Designing a nanobody against a Nocardioides EthD domain protein

A surface that mixes aromatic rings, small helix residues and acidic side chains poses a chemical problem: a binder must cover the greasy parts without stranding polar groups away from water. The target here, an EthD domain-containing protein from Nocardioides, offered such a site. All structures and effects on binding below came from a prediction model, not from laboratory tests.

Target sequence: MFTVTFVLHEKSGSDRSEALQYWRTTHADVVRRVPGVAHYVQQHALGAPEGEPPFLGVASLSFADEAAFGVAAGSEEFAAAVADVANFADADRLPTAFTEDVVIVG

Starting nanobody, numbered sequentially along the chain: EVQLVESGGGQVETGGSLRLSCQASGSTFKILLMAWFRQRPGKEREFVATIFGIGFLTTYGSSVKGRFTISRDNAKSTVYLQMNSLKPEDTAVYYCYALGGRSRSWGQGTQVTVSS

Predicted starting complex, target first:
Amino acid sequence: MFTVTFVLHEKSGSDRSEALQYWRTTHADVVRRVPGVAHYVQQHALGAPEGEPPFLGVASLSFADEAAFGVAAGSEEFAAAVADVANFADADRLPTAFTEDVVIVG
Amino acid sequence: EVQLVESGGGQVETGGSLRLSCQASGSTFKILLMAWFRQRPGKEREFVATIFGIGFLTTYGSSVKGRFTISRDNAKSTVYLQMNSLKPEDTAVYYCYALGGRSRSWGQGTQVTVSS
């Protein structure tokens, strides 16, 4: 599996509950159209030990291999998904990495 | 908005090499990835290579892996495609692509012709 992971941050002045609802519903539908996605997970930040959570949440999209990701990355659907982030999260703060799941306890 | 300008295309014999360049300008902040695509005669546009973030993570289409290398010079806002061991099947218009947080951009394309 080849995974791209995004850390999403709250927009200044936005309602967190509304952002999470949009992400779970409208944005999820946008991501469903991306070709070749084998696995898509949203991790919603529910709180933090102190103060506000440091991020809105984390999204992971997994593909069968690097080539499958490359095809998706150039698709209109992937571009639309990335552009849609601005509707519920801070598009200027979108740290991104390729990640690998190392399952210790299943 | 990011503007992309490709260069380095041309004519080369089978087995030869070319290096394509793509210079990004405009509002280049927060480019997530840059990529090369190509359109072969009579075919749909297809994926060639991507370079992600600041350049350490790259992916390739199966038909070019091992022959093509994508790289990035962040100081010049330029992405390169080193194309080695070229085949007639690599004849195409090569397009540079950039994806940022708010928009995507395509270059105008540069012709690569590989003769027998």

The first variant was L33F+T59P. Binder Leu33 in CDR1 had grazed target Phe69, Ala73 and Phe78, while Thr59 in CDR2 lay against target Phe2 and Glu66. Modeling suggested that the binder retained its affinity. Phe33 rested on target Ala73 and Phe78, and Pro59 kept threonine's partners, apparently with no net benefit. The starting design stayed.

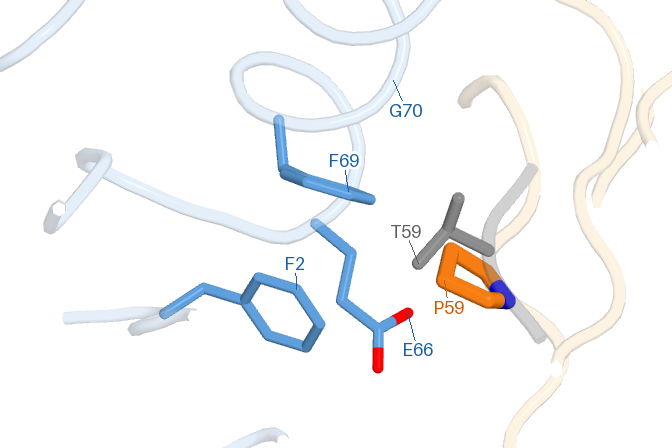
T59P, with the old side chain gray, the new one orange, and target Phe2, Glu66, Phe69 and Gly70 blue. The close-ups each come from a single predicted structure, whose polar contacts are dashed; only those that persist from model to model count as bonds in the text.

F52M+L57Y altered CDR2, where Phe52 had touched target Val4, Phe69, Thr96 and Phe98, and Leu57 only target Phe98. Predicted binding improved, and both changes were kept. Met52 lay along the target strand from Thr96 to Phe98, Tyr57 spanned target Phe2 and Phe98, and binder Leu33 settled against target Phe69. A flexible chain beside a new ring may have fitted this aromatic patch better.

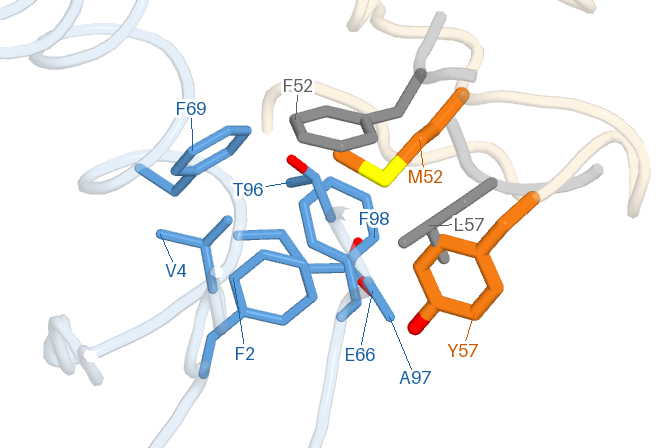
F52M+L57Y beside target Phe2, Phe69, Thr96 and Phe98.

T59I+Y97H replaced Thr59, then touching target Phe2, Glu66 and Phe98, and CDR3 Tyr97, which covered target Ala73 and Gly74 and hydrogen-bonded to the Ala73 backbone. Modeled binding trailed that of the best design so far. Ile59 met target Phe2, Glu66 and Phe69, but His97 only brushed the helix, probably being too short for tyrosine's hydrogen bond.

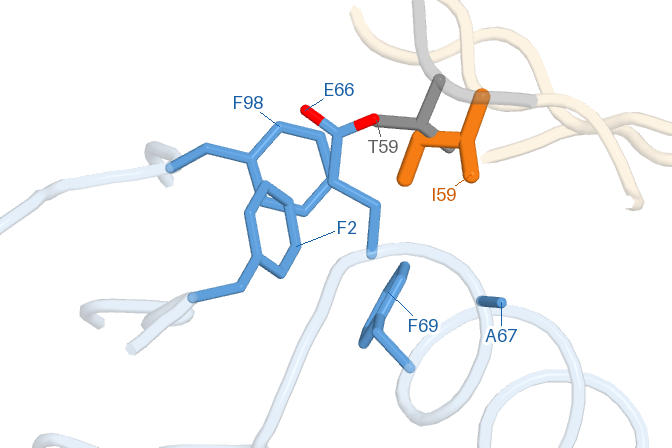
T59I among target Phe2, Glu66, Phe69 and Phe98.

G101K+R102Y changed CDR3, where Gly101 had skimmed target Val82, Ala83 and Ala91, and Arg102 had touched target Ala91 and formed a salt bridge with Asp92. Modeling suggested that the binder gained affinity, and the pair was carried forward. Lys101 hydrogen-bonded to the backbone of target Asp92, while Tyr102 bonded to the same residue and covered target Ala86 and Ala91. Together these plausibly outweighed the lost salt bridge.

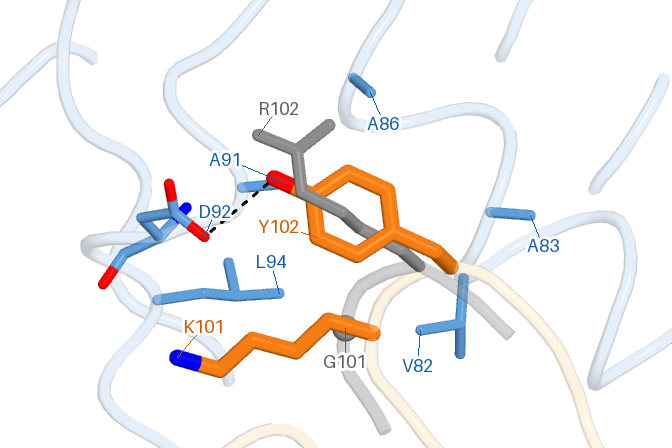
G101K+R102Y near target Ala86, Ala91 and Asp92.

L32H+Y102L exchanged that tyrosine along with CDR1 Leu32, which lightly touched target Val82 and Thr96. Predicted binding suffered badly. The model could not place the nanobody reliably, so no contacts were available to explain the result, although leucine could not have supplied tyrosine's hydrogen bond.

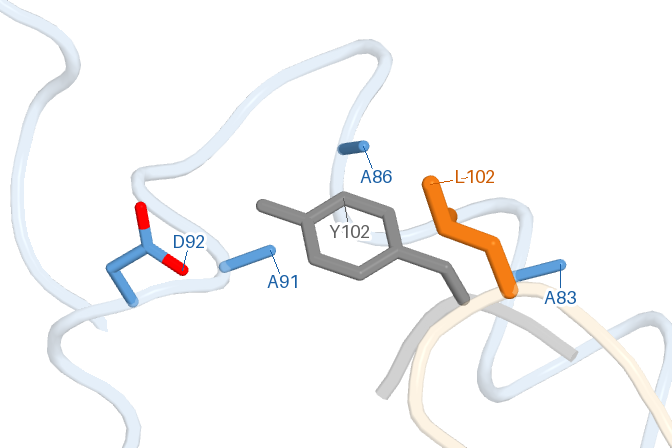
Y102L with target Ala83, Ala86, Ala91 and Asp92.

Y57W+L99E replaced Tyr57, which lay on target Phe2 and Phe98 and hydrogen-bonded to Glu66, and CDR3 Leu99, which rested on target Phe78 and Ala79. Computed binding fell far behind that of the best design so far, and no dependable complex emerged. A charge against a nonpolar helix face could have been costly, as could the bulkier tryptophan.

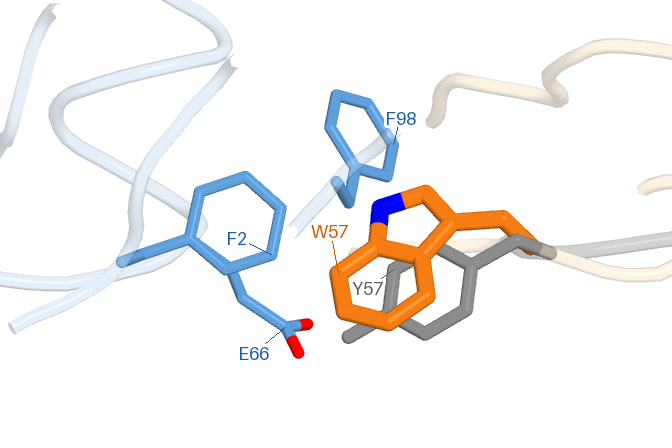
Y57W, laid onto the earlier design's pose, with target Phe2, Glu66 and Phe98.

In I54E+K101R, CDR2 Ile54 had lacked a steady partner, while Lys101 had bonded to the backbone of target Asp92. The model indicated a gain in affinity, and both changes stayed. Arg101 hydrogen-bonded to the backbones of target Ala91 and Leu94 and leaned on Leu94, perhaps because its branched tip offers several donors. Glu54 made no lasting contact, leaving its contribution unclear.

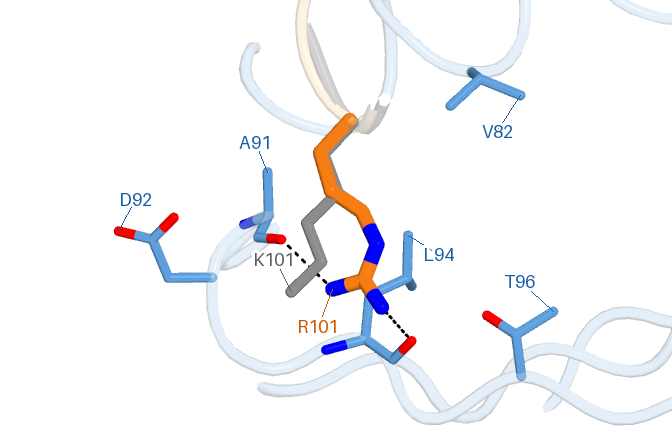
K101R beside target Ala91, Asp92 and Leu94.

L32K+R104N changed Leu32, by then against target Val82, and CDR3 Arg104, which formed a salt bridge with target Glu76 and touched Ala79. Predicted binding suffered greatly. Lys32 merely grazed target Leu94, while Asn104 kept arginine's partners but offered only a neutral hydrogen bond. Lost nonpolar contact and lost charge pairing were both plausible causes.

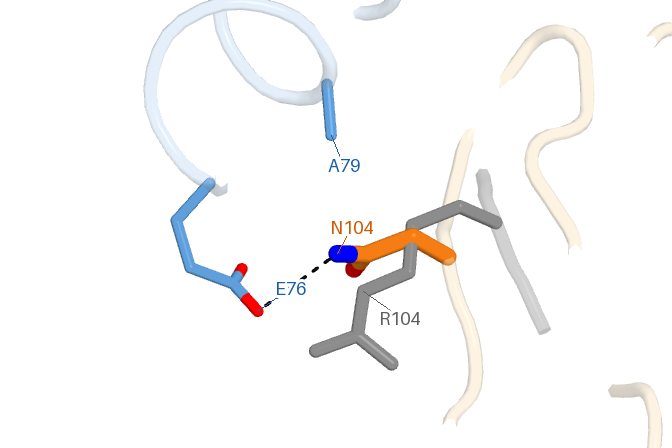
R104N with target Glu76 and Ala79.

M52Y+T58S replaced Met52, on target Thr96 and Phe98, and Thr58, a CDR2 residue with no stable contact. Modeled binding trailed that of the best design so far. Tyr52 met target Phe69 and Phe98, and Ser58 brushed target Glu66. Binder Leu33 and Tyr97 lost their packing on target Phe69 and Ala73, respectively, suggesting that the ring disturbed the surrounding fit.

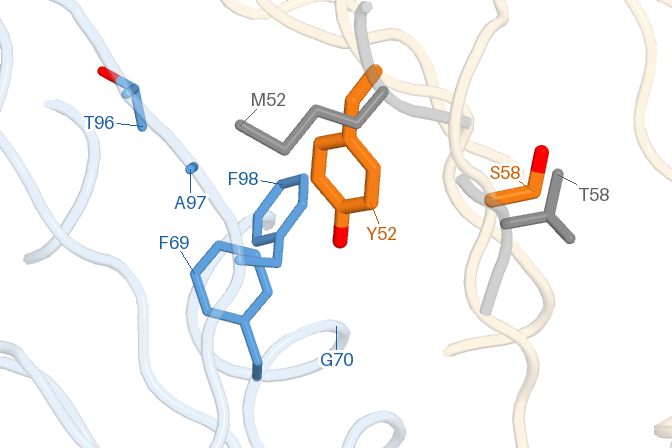
M52Y+T58S near target Phe69, Thr96 and Phe98.

K30T+T59F changed CDR1 Lys30, hydrogen-bonded to the backbone of target Asp92, and Thr59, on target Phe2 and Glu66. Modeling suggested that affinity rose, and this became the best design so far. Thr30 had no steady partner, but Phe59 reached target Phe2, Glu66, Phe69 and Phe98. Filling out that aromatic cluster probably more than repaid the lost bond.

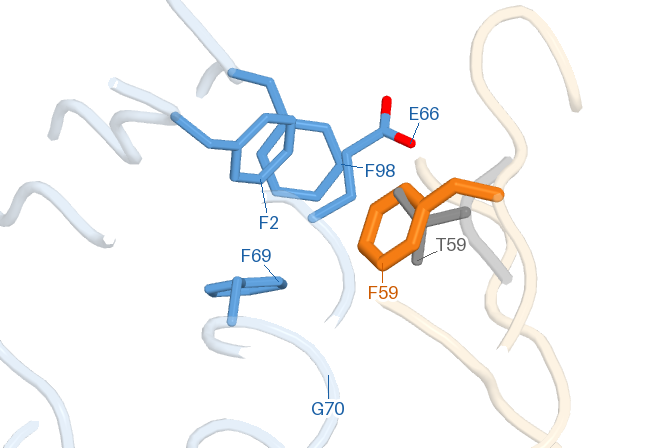
T59F among target Phe2, Glu66, Phe69 and Phe98.

Y57F+R104F removed the Tyr57 hydroxyl, bonded to target Glu66, and the Arg104 charge, paired with target Glu76. Predicted binding suffered sharply. Phe57 held only target Phe98, while Phe104 lay against target Glu76 and Ala79. Both acids had lost a polar partner, which plain rings presumably could not replace.

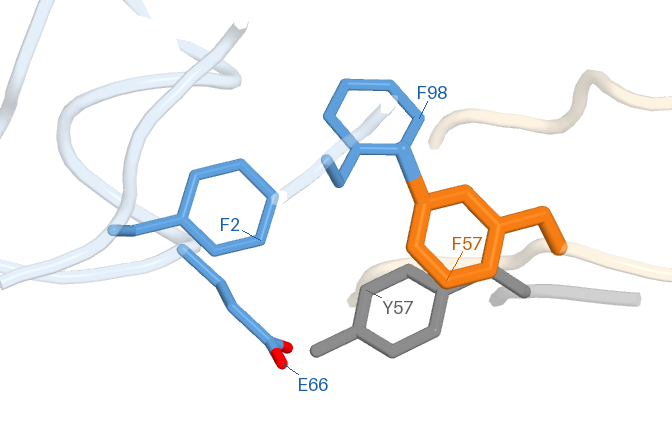
Y57F with target Phe2, Glu66 and Phe98.

F59H+R101T replaced Phe59 in the aromatic cluster and Arg101, which then touched target Ala91 and bonded to its backbone. Computed binding lagged far behind that of the best design so far. His59 retained only target Phe2, Thr101 touched target Ala91 without the bond, and binder Tyr57 lost its bond to target Glu66. The smaller side chains seemingly loosened both regions.

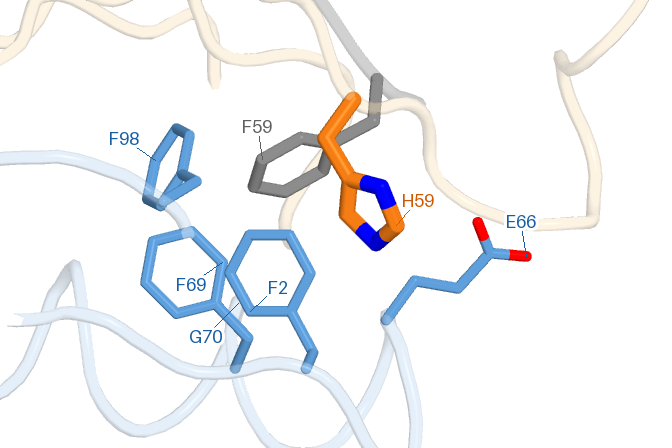
F59H among target Phe2, Glu66, Phe69 and Phe98.

Y57K+F59L exchanged both binder rings that lay on target Phe2 and Phe98. Modeling suggested a large loss of affinity. Lys57 formed a salt bridge with target Glu66 and kept Phe98 but not Phe2, while Leu59 kept all of phenylalanine's partners. The contacts hardly explained so large a drop, though ring shape may have mattered.

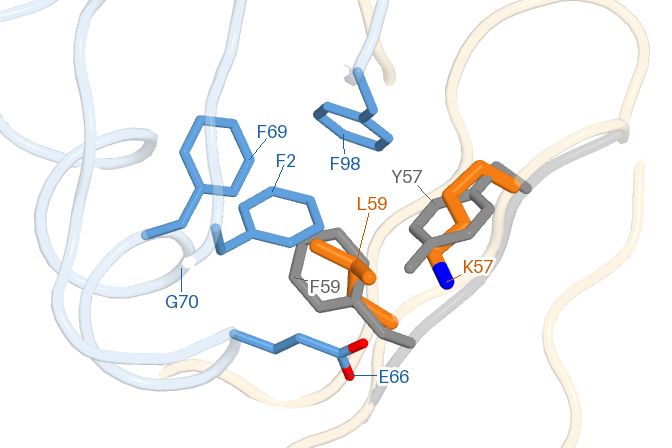
Y57K+F59L beside target Phe2, Glu66, Phe69 and Phe98.

Y57L+Y102R restored two starting residues in place of the tyrosines bonded to target Glu66 and Asp92. Predicted binding suffered heavily. Leu57 touched only target Phe98, and Arg102 skimmed its surroundings without regaining its salt bridge. Each tyrosine had combined packing with a hydrogen bond, which neither replacement appeared to match.

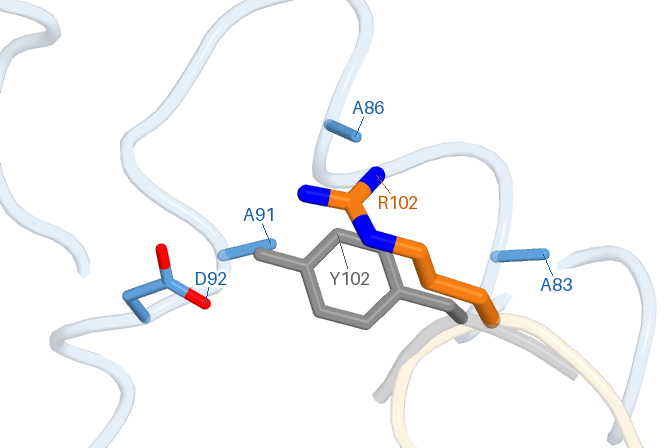
Y102R near target Ala83, Ala86, Ala91 and Asp92.

M52L+G100L changed Met52, on target Phe98, and CDR3 Gly100, which just reached target Val82. Modeled binding fell far short of that of the best design so far, with no trustworthy placement on the target. The loop may have needed glycine's small size or flexibility, but the branched Leu52 could also have been responsible.

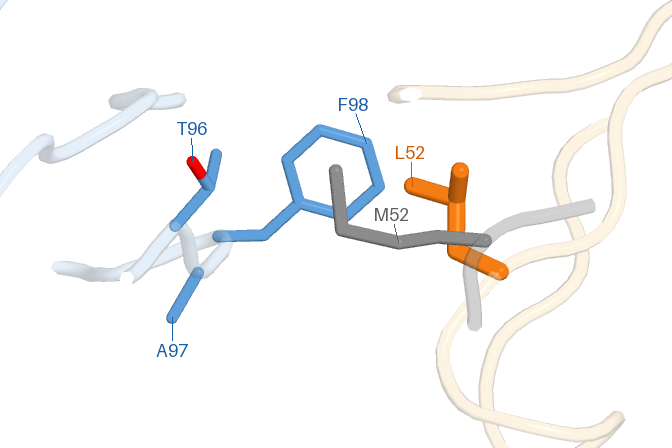
M52L with target Thr96, Ala97 and Phe98.

Y102N+R104Y replaced Tyr102, on target Ala86, Ala91 and Asp92, and Arg104, on target Glu76 and Ala79. The model indicated that the binder lost much affinity. Asn102 only grazed target Ala83, Tyr104 hydrogen-bonded to target Glu76, and binder Tyr57 lost hold of target Phe2 and Glu66. Giving up both the ring at 102 and the salt bridge may have shifted the whole nanobody.

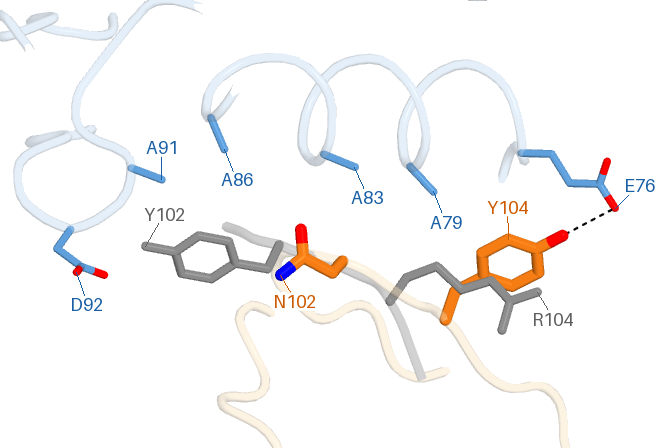
Y102N+R104Y beside target Glu76, Ala79, Ala86, Ala91 and Asp92.

G100Y+R101L altered Gly100, close to target Val82, and Arg101, bonded to the backbone of target Ala91. Predicted binding suffered severely, and the model found no convincing arrangement. Tyrosine may have crowded the loop, and leucine's side chain had no donor to offer the target backbone.

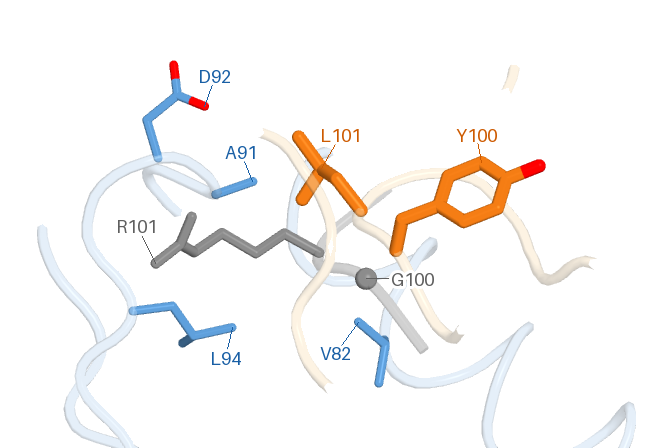
G100Y+R101L near target Val82, Ala91, Asp92 and Leu94.

The best design overall carried K30T+F52M+I54E+L57Y+T59F+G101R+R102Y. It was predicted to bind far better than the starting nanobody, with a confidently modeled interface.

Final sequence: EVQLVESGGGQVETGGSLRLSCQASGSTFTILLMAWFRQRPGKEREFVATIMGEGFYTFYGSSVKGRFTISRDNAKSTVYLQMNSLKPEDTAVYYCYALGRYSRSWGQGTQVTVSS

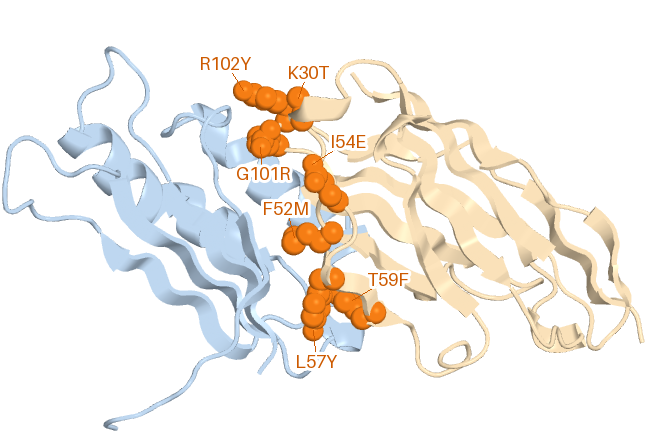
The whole final complex, with the target pale blue, the binder pale orange and side chains that differ from the start as orange spheres.

Because changes came in pairs, preferences at single positions remained inferences. Against target Phe2, Phe69 and Phe98, the predictions favored a flexible Met52, an aromatic Phe59 and a Tyr57 whose hydroxyl reached target Glu66. Around target Ala91 and Asp92, they favored a long donor, Arg101, beside a hydrogen-bonding ring, Tyr102. Along the target helices, they favored keeping binder Tyr97, a nonpolar Leu99 and a positive Arg104 opposite target Glu76, with framework Phe37 and Phe47 covering target glycines. They disfavored variants that removed these rings or polar partners, put polar or charged side chains at binder positions 32 or 99, or added bulk at binder Gly100.